# A nanobody against a Deinococcus DUF2171 protein

The starting design is a nanobody that sits against the strands and adjoining loops of a DUF2171 domain-containing protein from Deinococcus. The target sequence may represent just one domain of that protein. All structures and binding outcomes here are computed, and none comes from an experiment.

Target: MELDNDLVSGLPIICADDFIHGHAESVESEYLVTTPMEDGQRHFIPLNVVDHVDDGVYLNITSDELQQLL

Starting nanobody: QVQLQESGGGLVQAGGSLRLSCAASGSIRDIVGVDWDRQAPGKQRELVATIFSSGSTEYADSVKGRFTISRDNAKNTVYLQMNSLKPEDTAVYYCNAFIILSDGDSGQYWGQGTQVTVSS

A model of the two together, with the target as the first chain:
């Protein structure tokens, strides 16, 4: 999937269980990169779990599954 | 294994300059992103600067125009050039990086921090 930084910047990242995992900032080296999270760190999410982009960046995995990737 | 090592901290007078280095060692395929954070006593850790594998950079408003982040891919090293330093910049500076290894494993790595002290 090819994603443009302009398309994702600022959008909420929405897991398959509707949990919001911060906000997207950019795409770098096949990773969706978040803005700094509440822990003060960016998270790097593999693009292969991104389902589609609409009013948010929708992931095809749940929040628990995402946590195991991170 | 990957290790990050910060260097370049020290004591400097207000208005002075320091250059911090964050050197990554190991069998590295790609350094996807590197953040410099800082934490002063009694304060929350603050994101200072970011550089991505694309070369894109971002800075906290408090350091824009004074700090410059750069990378040397041949050395797997990221630099933070800090100019026009102020006492408010006094903190421990940490680098952290998301790195893809040669074997395909990836993860977040942190350095131990380097102290920067700016006297008035």
């Amino acid at each position: 999937m090819e994603l443009d930084n302009d398309l994702v910047s600022g959008l909420p990242i929405i897991c398959a269980d509707d949990f919001i995992h911060g906000h997207a900032e950019s795409v770098e080296s096949e990773y969706l990169v978040t803005t700094p999270m509440e822990d003060g760190q960016r998270h790097f999410i593999p693009l292969n779990v991104v389902d589609h982009v609409d009013d948010g960046v929708y992931l095809n995995i749940t929040s628990d599954e995402l946590q195991q990737l991170l | 294994q990957v290790q990050l090592q910060e260097s370049g901290g020290g004591l400097v007078q207000a208005g002075g300059s320091l250059r911090l280095s964050c050197a990554a060692s190991g069998s590295i395929r790609d350094i996807v992103g590197v953040d410099w954070d800082r934490q002063a006593p009694g304060k929350q850790r603050e994101l200072v600067a970011t550089i991505f594998s694309s070369g894109s950079t971002e800075y906290a408003d408090s350091v824009k125009g004074r700090f410059t982040i750069s990378r040397d891919n041949a050395k797997n090293t990221v630099y933070l050039q800090m100019n026009s330093l102020k006492p408010e910049d006094t903190a421990v500076y940490y680098c952290n990086a998301f790195i893809i290894l040669s074997d395909g494993d990836s993860g977040q790595y942190w350095g131990q921090g380097t102290q920067v002290t700016v006297s008035s």

Residues are numbered sequentially along each chain, without an antibody numbering scheme. In CDR1, V32 rests against the target's E28, S29 and F44, D30 hydrogen-bonds to target S29, and D35 forms a salt bridge with target R42. CDR2 lays F52 across the target's E28, V33 and R42, with polar contacts around it. From CDR3, F98 touches the target's Y31 and F44, while I100 and S106 also meet that tyrosine. Framework residues L47 and W110 reach the target's P36 and Q41, respectively.

Each candidate mutates the running best, initially this design, and is compared with it.

## CDR1, CDR2 and the target's aromatic patch

The first candidate, V32F/S56G, ranks lower than the start. The mutant cannot be placed on the target with confidence, so its contacts are unknown. Phenylalanine may crowd the space that V32 fills beside the target's E28, S29 and F44. Glycine may instead loosen CDR2, where S56 has no steady target contact. The two effects cannot be separated.

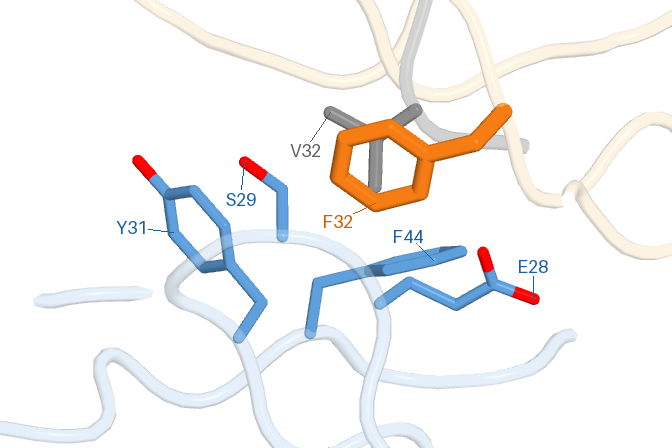
V32F beside target E28, S29, Y31 and F44, with the old side chain gray, the new one orange and target residues blue. Here and below, any dashes link polar atoms that lie close in one sampled model; the text follows the consensus of the predictions, so the two can differ.

S56P/F98Y comes out behind in the prediction, again without a reliable placement. Tyrosine adds a hydroxyl to the CDR3 ring that lay against the target's Y31 and F44, and burying that group could be costly. Proline also restricts the CDR2 backbone, so either mutation could be responsible.

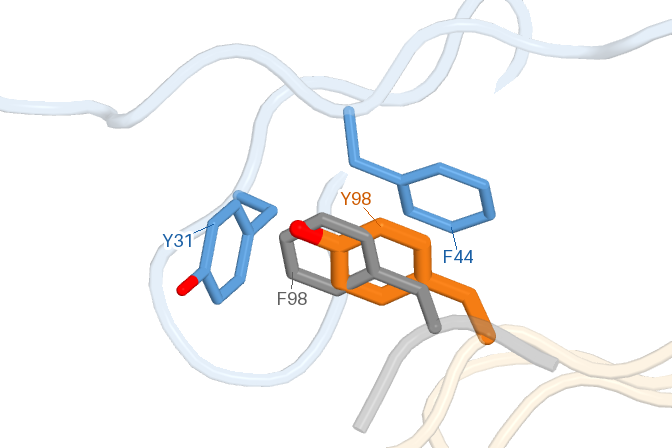
F98Y with target Y31 and F44.

D30Q leaves the prediction essentially unchanged. Glutamine keeps the CDR1 hydrogen bond to target S29, and the binder's F52 picks up a contact with target F44. A neutral amide can serve a serine hydroxyl much as a carboxylate does, so charge seems unnecessary here. The starting design remains the running best.

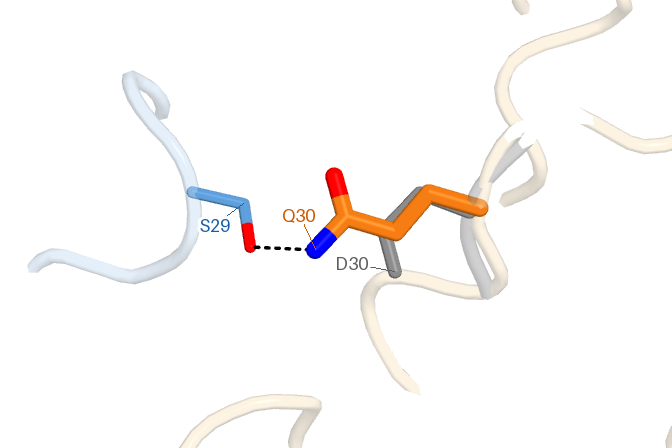
D30Q next to target S29.

F98I is expected to reduce affinity sharply. With the ring against the target's Y31 and F44 gone, the model finds no dependable binding arrangement. Isoleucine is hydrophobic too, so this single mutation suggests that the patch needs the reach and flat face of an aromatic side chain.

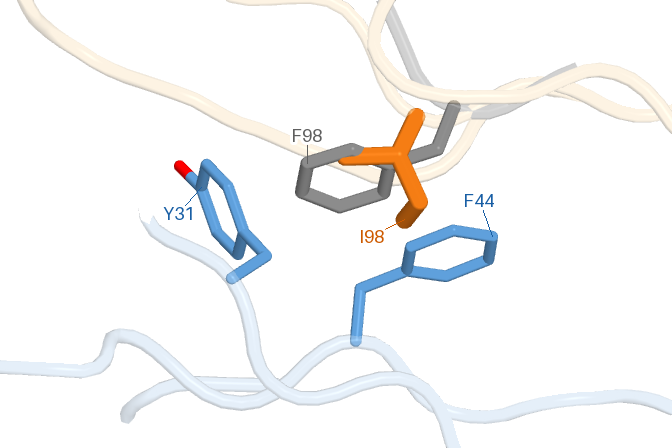
F98I near target Y31 and F44.

## Around target R42 and the acidic strand

For T50D, the predicted effect is about neutral, and the mutation is not kept. In CDR2, threonine both touches and hydrogen-bonds to target R42. Aspartate forms a salt bridge with it instead, but the binder's D35 loses its own bridge to the same arginine. One ion pair appears simply to replace another.

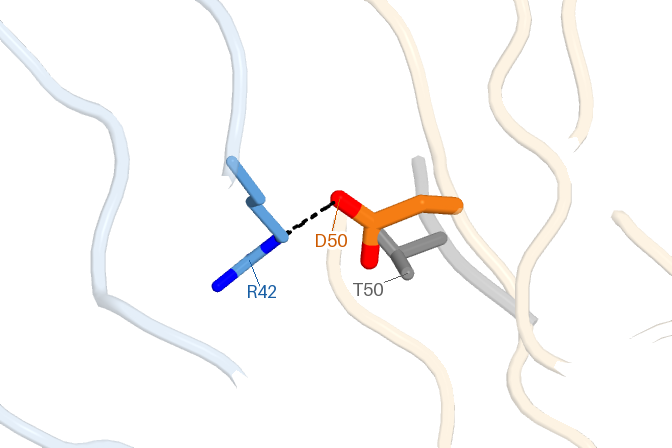
T50D beside target R42.

I100V/Q108Y, both in CDR3, ranks higher and becomes the running best. Valine keeps the contact with target Y31, which the binder's V32 now also touches, although binder S106 loses its hydrogen bond there. Q108 only grazed the target's Q41, R42 and F44, whereas tyrosine lies against target H43 and F44 and hydrogen-bonds to the F44 backbone. The larger contact surface is a plausible source of the gain, but the pair is only tested together.

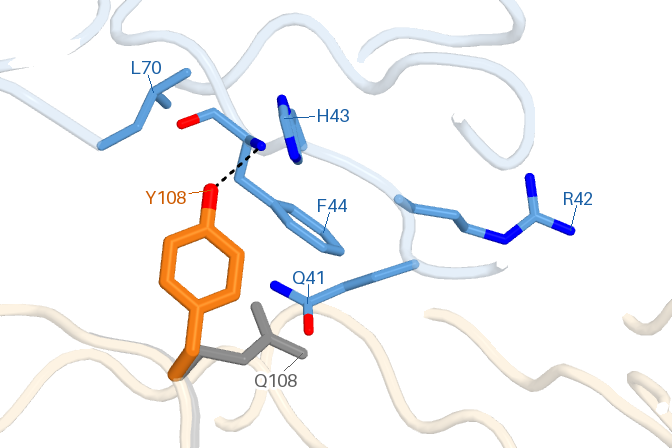
Q108Y with target Q41, R42, H43, F44 and L70.

D30E/S56R is predicted to stabilize the complex, and both mutations are carried forward. Glutamate preserves the hydrogen bond to target S29, while the binder's S53 loses its bond to that serine. At CDR2 position 56, serine hardly reached target E28. Arginine forms salt bridges with the target's E25 and E28 and a hydrogen bond to its S26. A long, positive side chain is a natural match for this acidic strand.

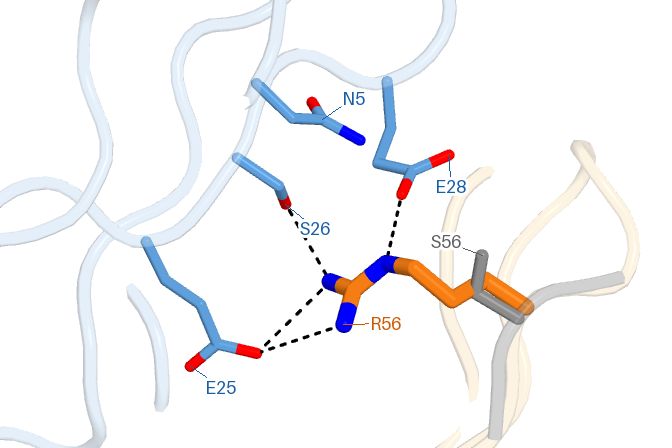
S56R with target N5, E25, S26 and E28.

D35G comes out ahead in the prediction and joins the running best. It removes the CDR1 salt bridge to target R42, and glycine makes no steady contact in its place. Elsewhere, binder L47 settles against target P36, R56 against target E25, and E58 against target R42, while T50 keeps only its hydrogen bond to the arginine. Perhaps the aspartate cost more to bury than its ion pair repaid, or its removal lets the surfaces fit better. A salt bridge need not be a net benefit.

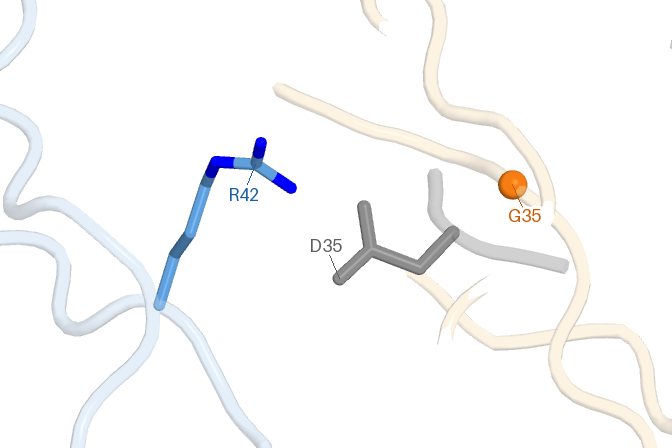
D35G near target R42.

With the reversion R56S, the predicted effect is negative. Serine gives up the salt bridges to the target's E25 and E28 and the hydrogen bond to its S26, leaving only a glancing contact with E28. Because nothing else is mutated, this comparison shows that arginine contributes on its own. R56 stays.

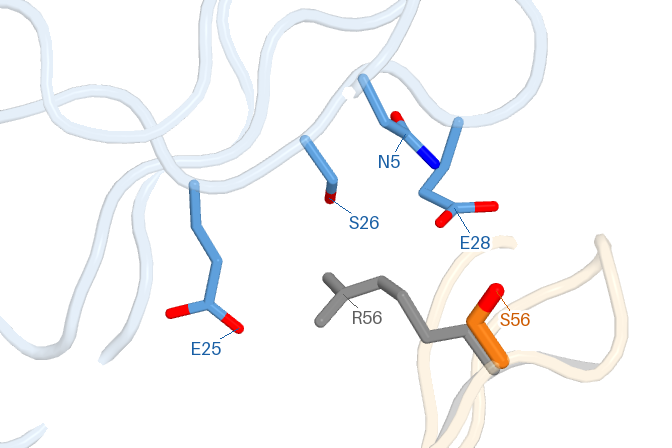
R56S with target N5, E25, S26 and E28.

## CDR3 and the polar contacts of CDR2

F98W is expected to enhance affinity and gives a new running best. Tryptophan retains the contacts with the target's Y31 and F44 and extends to its L70. The binder's S106 regains its hydrogen bond to target Y31. Binder Y108 now touches target Q41, and its hydrogen bond shifts from the backbone of target F44 to that of R42. Set beside the isoleucine result, this suggests that the patch rewards a broad aromatic surface.

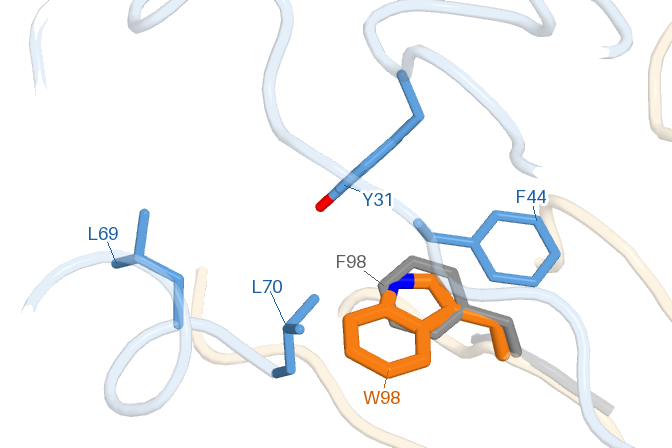
F98W with target Y31, F44, L69 and L70.

S54Y is predicted to destabilize the complex and is dropped. This CDR2 serine hydrogen-bonds to target E28 through both side-chain and backbone interactions. Tyrosine loses them and leans on target S29 instead. A small hydroxyl close to the main chain probably engages the glutamate in a way that one at the far end of a ring cannot.

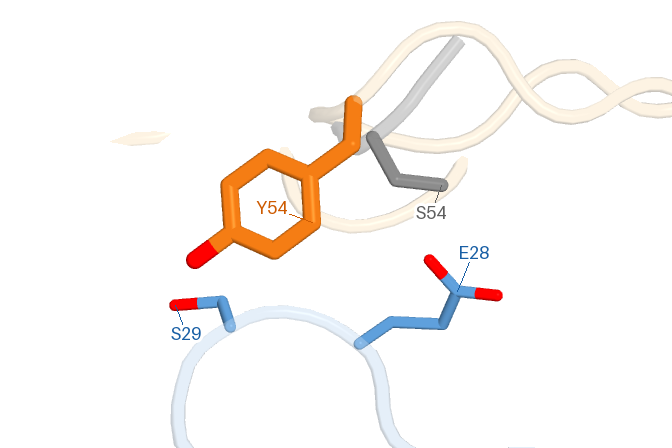
S54Y beside target E28 and S29.

T50N/V100P ranks far lower. Asparagine loses the hydrogen bond to target R42 and scarcely meets it, while proline still touches target Y31. The binder's L47, F52 and R56 lose close contacts with the target's P36, V33 and E25, respectively. New interactions, including a salt bridge from binder E58 to target R42, do not compensate. Proline may distort CDR3, or asparagine may fit poorly, and this pair cannot tell us which.

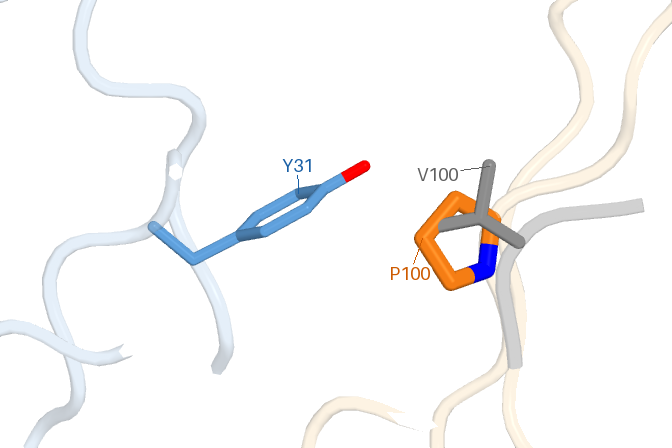
V100P next to target Y31.

E58P/W98Q falls far behind in the prediction. Glutamine keeps a contact with target F44 but loses Y31 and L70. In CDR2, proline removes a negative charge near target E25, which might help, but also gives up most of the contact with target R42. Backbone hydrogen bonds from binder S54 and Y108 disappear, as does the L47 contact with target P36. The loss fits a need for an aromatic ring at position 98, though proline could also disrupt the binder's strand.

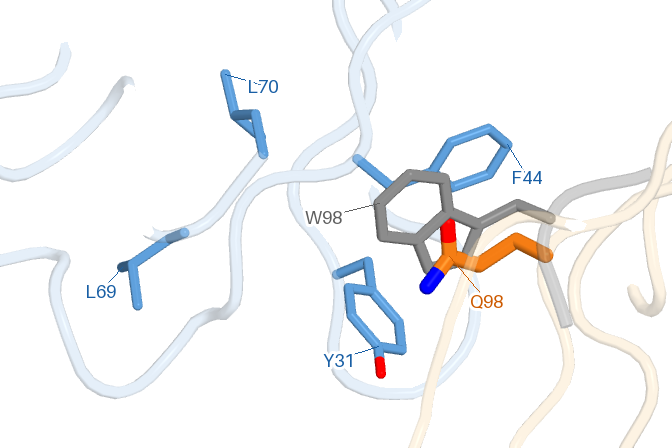
W98Q with target Y31, F44, L69 and L70.

The double reversion W98F/Y108Q is expected to reduce affinity. Phenylalanine still meets the target's Y31 and F44 but falls short of its L70. Glutamine only brushes the target's Q41, R42 and F44, and the hydrogen bond to the R42 backbone is gone. Since position 98 alone is known to shift the prediction, the separate value of Y108 remains open.

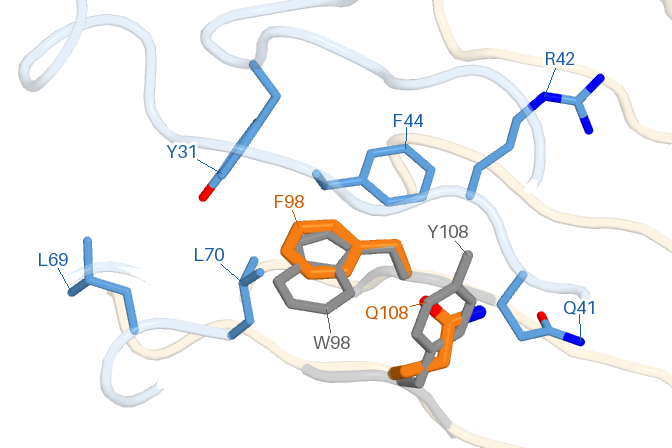
W98F and Y108Q with target Y31, Q41, R42, F44, L69 and L70.

E30D/W98F also ranks lower. Aspartate holds the same hydrogen bond to target S29 as glutamate, and the binder's V32 and S53 regain contacts with that serine. Phenylalanine again misses target L70, binder S106 loses its bond to target Y31, and binder Y108 returns to bonding with the target's F44 backbone. This largely undoes the changes seen with F98W, making position 98 the likelier cause. The running best keeps E30 and W98.

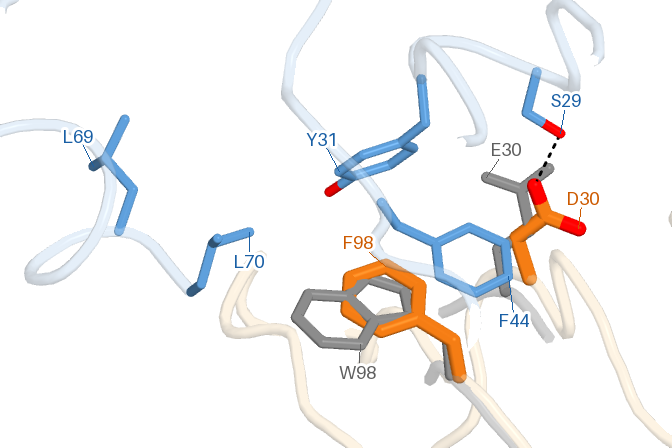
W98F and E30D with target S29, Y31, F44, L69 and L70.

## The middle of CDR2

For T50Q/F52L, the predicted effect is strongly negative. Glutamine maintains the hydrogen bond to target R42. F52 spans the target's E28, V33, R42 and F44, but leucine reaches only E28 and F44. The binder's L47, R56 and E58 each lose a contact as well. Leucine probably underfills the site, although the longer glutamine may share the blame.

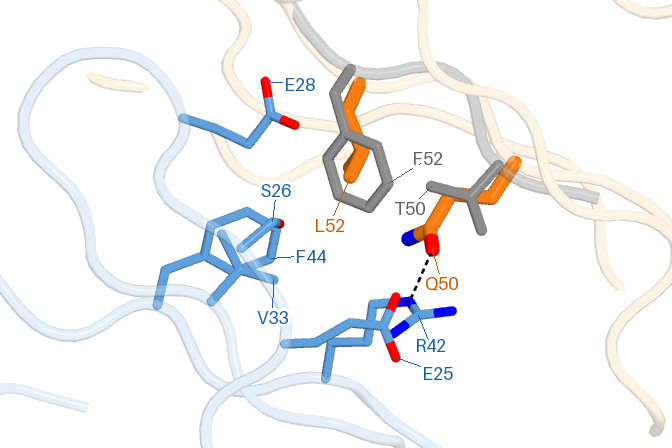
F52L and T50Q with target E25, S26, E28, V33, R42 and F44.

F52W is predicted to destabilize the complex greatly. Tryptophan touches the same target residues as phenylalanine, but its neighbors suffer: binder S54 loses its backbone hydrogen bond to target E28, and R56 loses its close contact and salt bridge with target E25. Added contacts from binder V32 to target S29 and from binder E58 to target R42 do not make up the difference. The larger ring appears to push CDR2 out of position, so the substitution that suits position 98 does not transfer here.

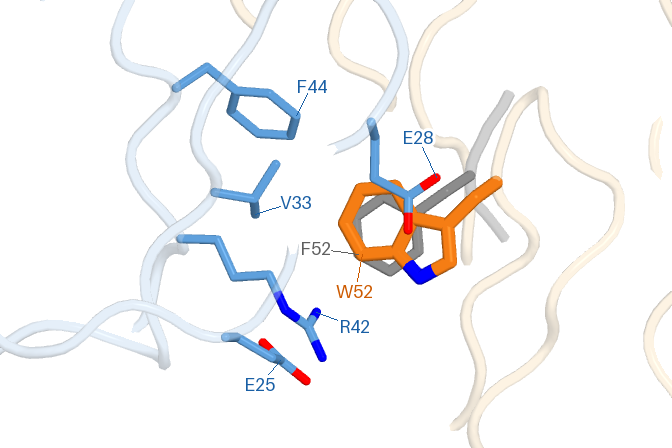
F52W with target E25, E28, V33, R42 and F44.

## What the target asks of a binder

The best design overall carries D30E/D35G/S56R/F98W/I100V/Q108Y. It ranks far higher than the start, and its interface is predicted with confidence.

Final nanobody: QVQLQESGGGLVQAGGSLRLSCAASGSIREIVGVGWDRQAPGKQRELVATIFSSGRTEYADSVKGRFTISRDNAKNTVYLQMNSLKPEDTAVYYCNAWIVLSDGDSGYYWGQGTQVTVSS

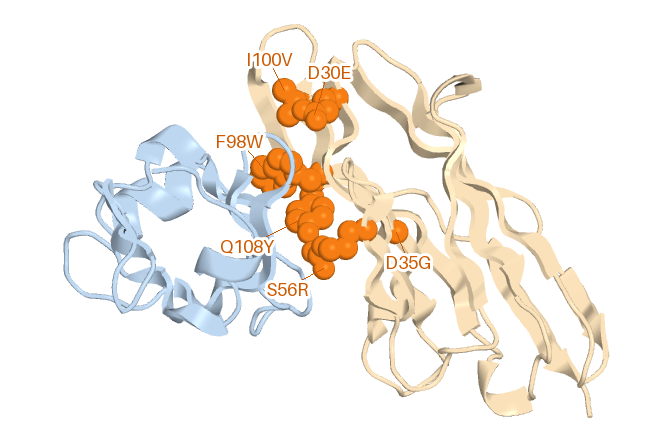
The whole final complex, with the target pale blue, the binder pale orange and side chains that differ from the start as orange spheres.

The predictions favor two aromatic anchors of different sizes. Binder position 98 does best with tryptophan, covering the target's Y31, F44 and L70. Position 52 does best with phenylalanine, fitted among the target's E28, V33, R42 and F44. Y108 adds contact along target Q41, R42 and F44, though its benefit is never separated from that of V100.

Along the target's acidic strand, the predictions favor arginine at binder position 56 for E25 and E28, and a small hydrogen-bonding serine at position 54. Near target R42, they prefer glycine to aspartate at binder position 35, and an acid at position 50 brings no gain. Binder position 30 keeps its bond to target S29 with each polar side chain tried.

The changes to avoid, by these predictions, are a nonaromatic residue at binder position 98, a larger ring at 52, a bulky residue at 54 and a return to serine at 56. Phenylalanine at 32, tyrosine at 98, asparagine or glutamine at 50, leucine at 52, glycine at 56 and prolines at 56, 58 and 100 deserve caution too, though each is seen only in a lower-ranking pair.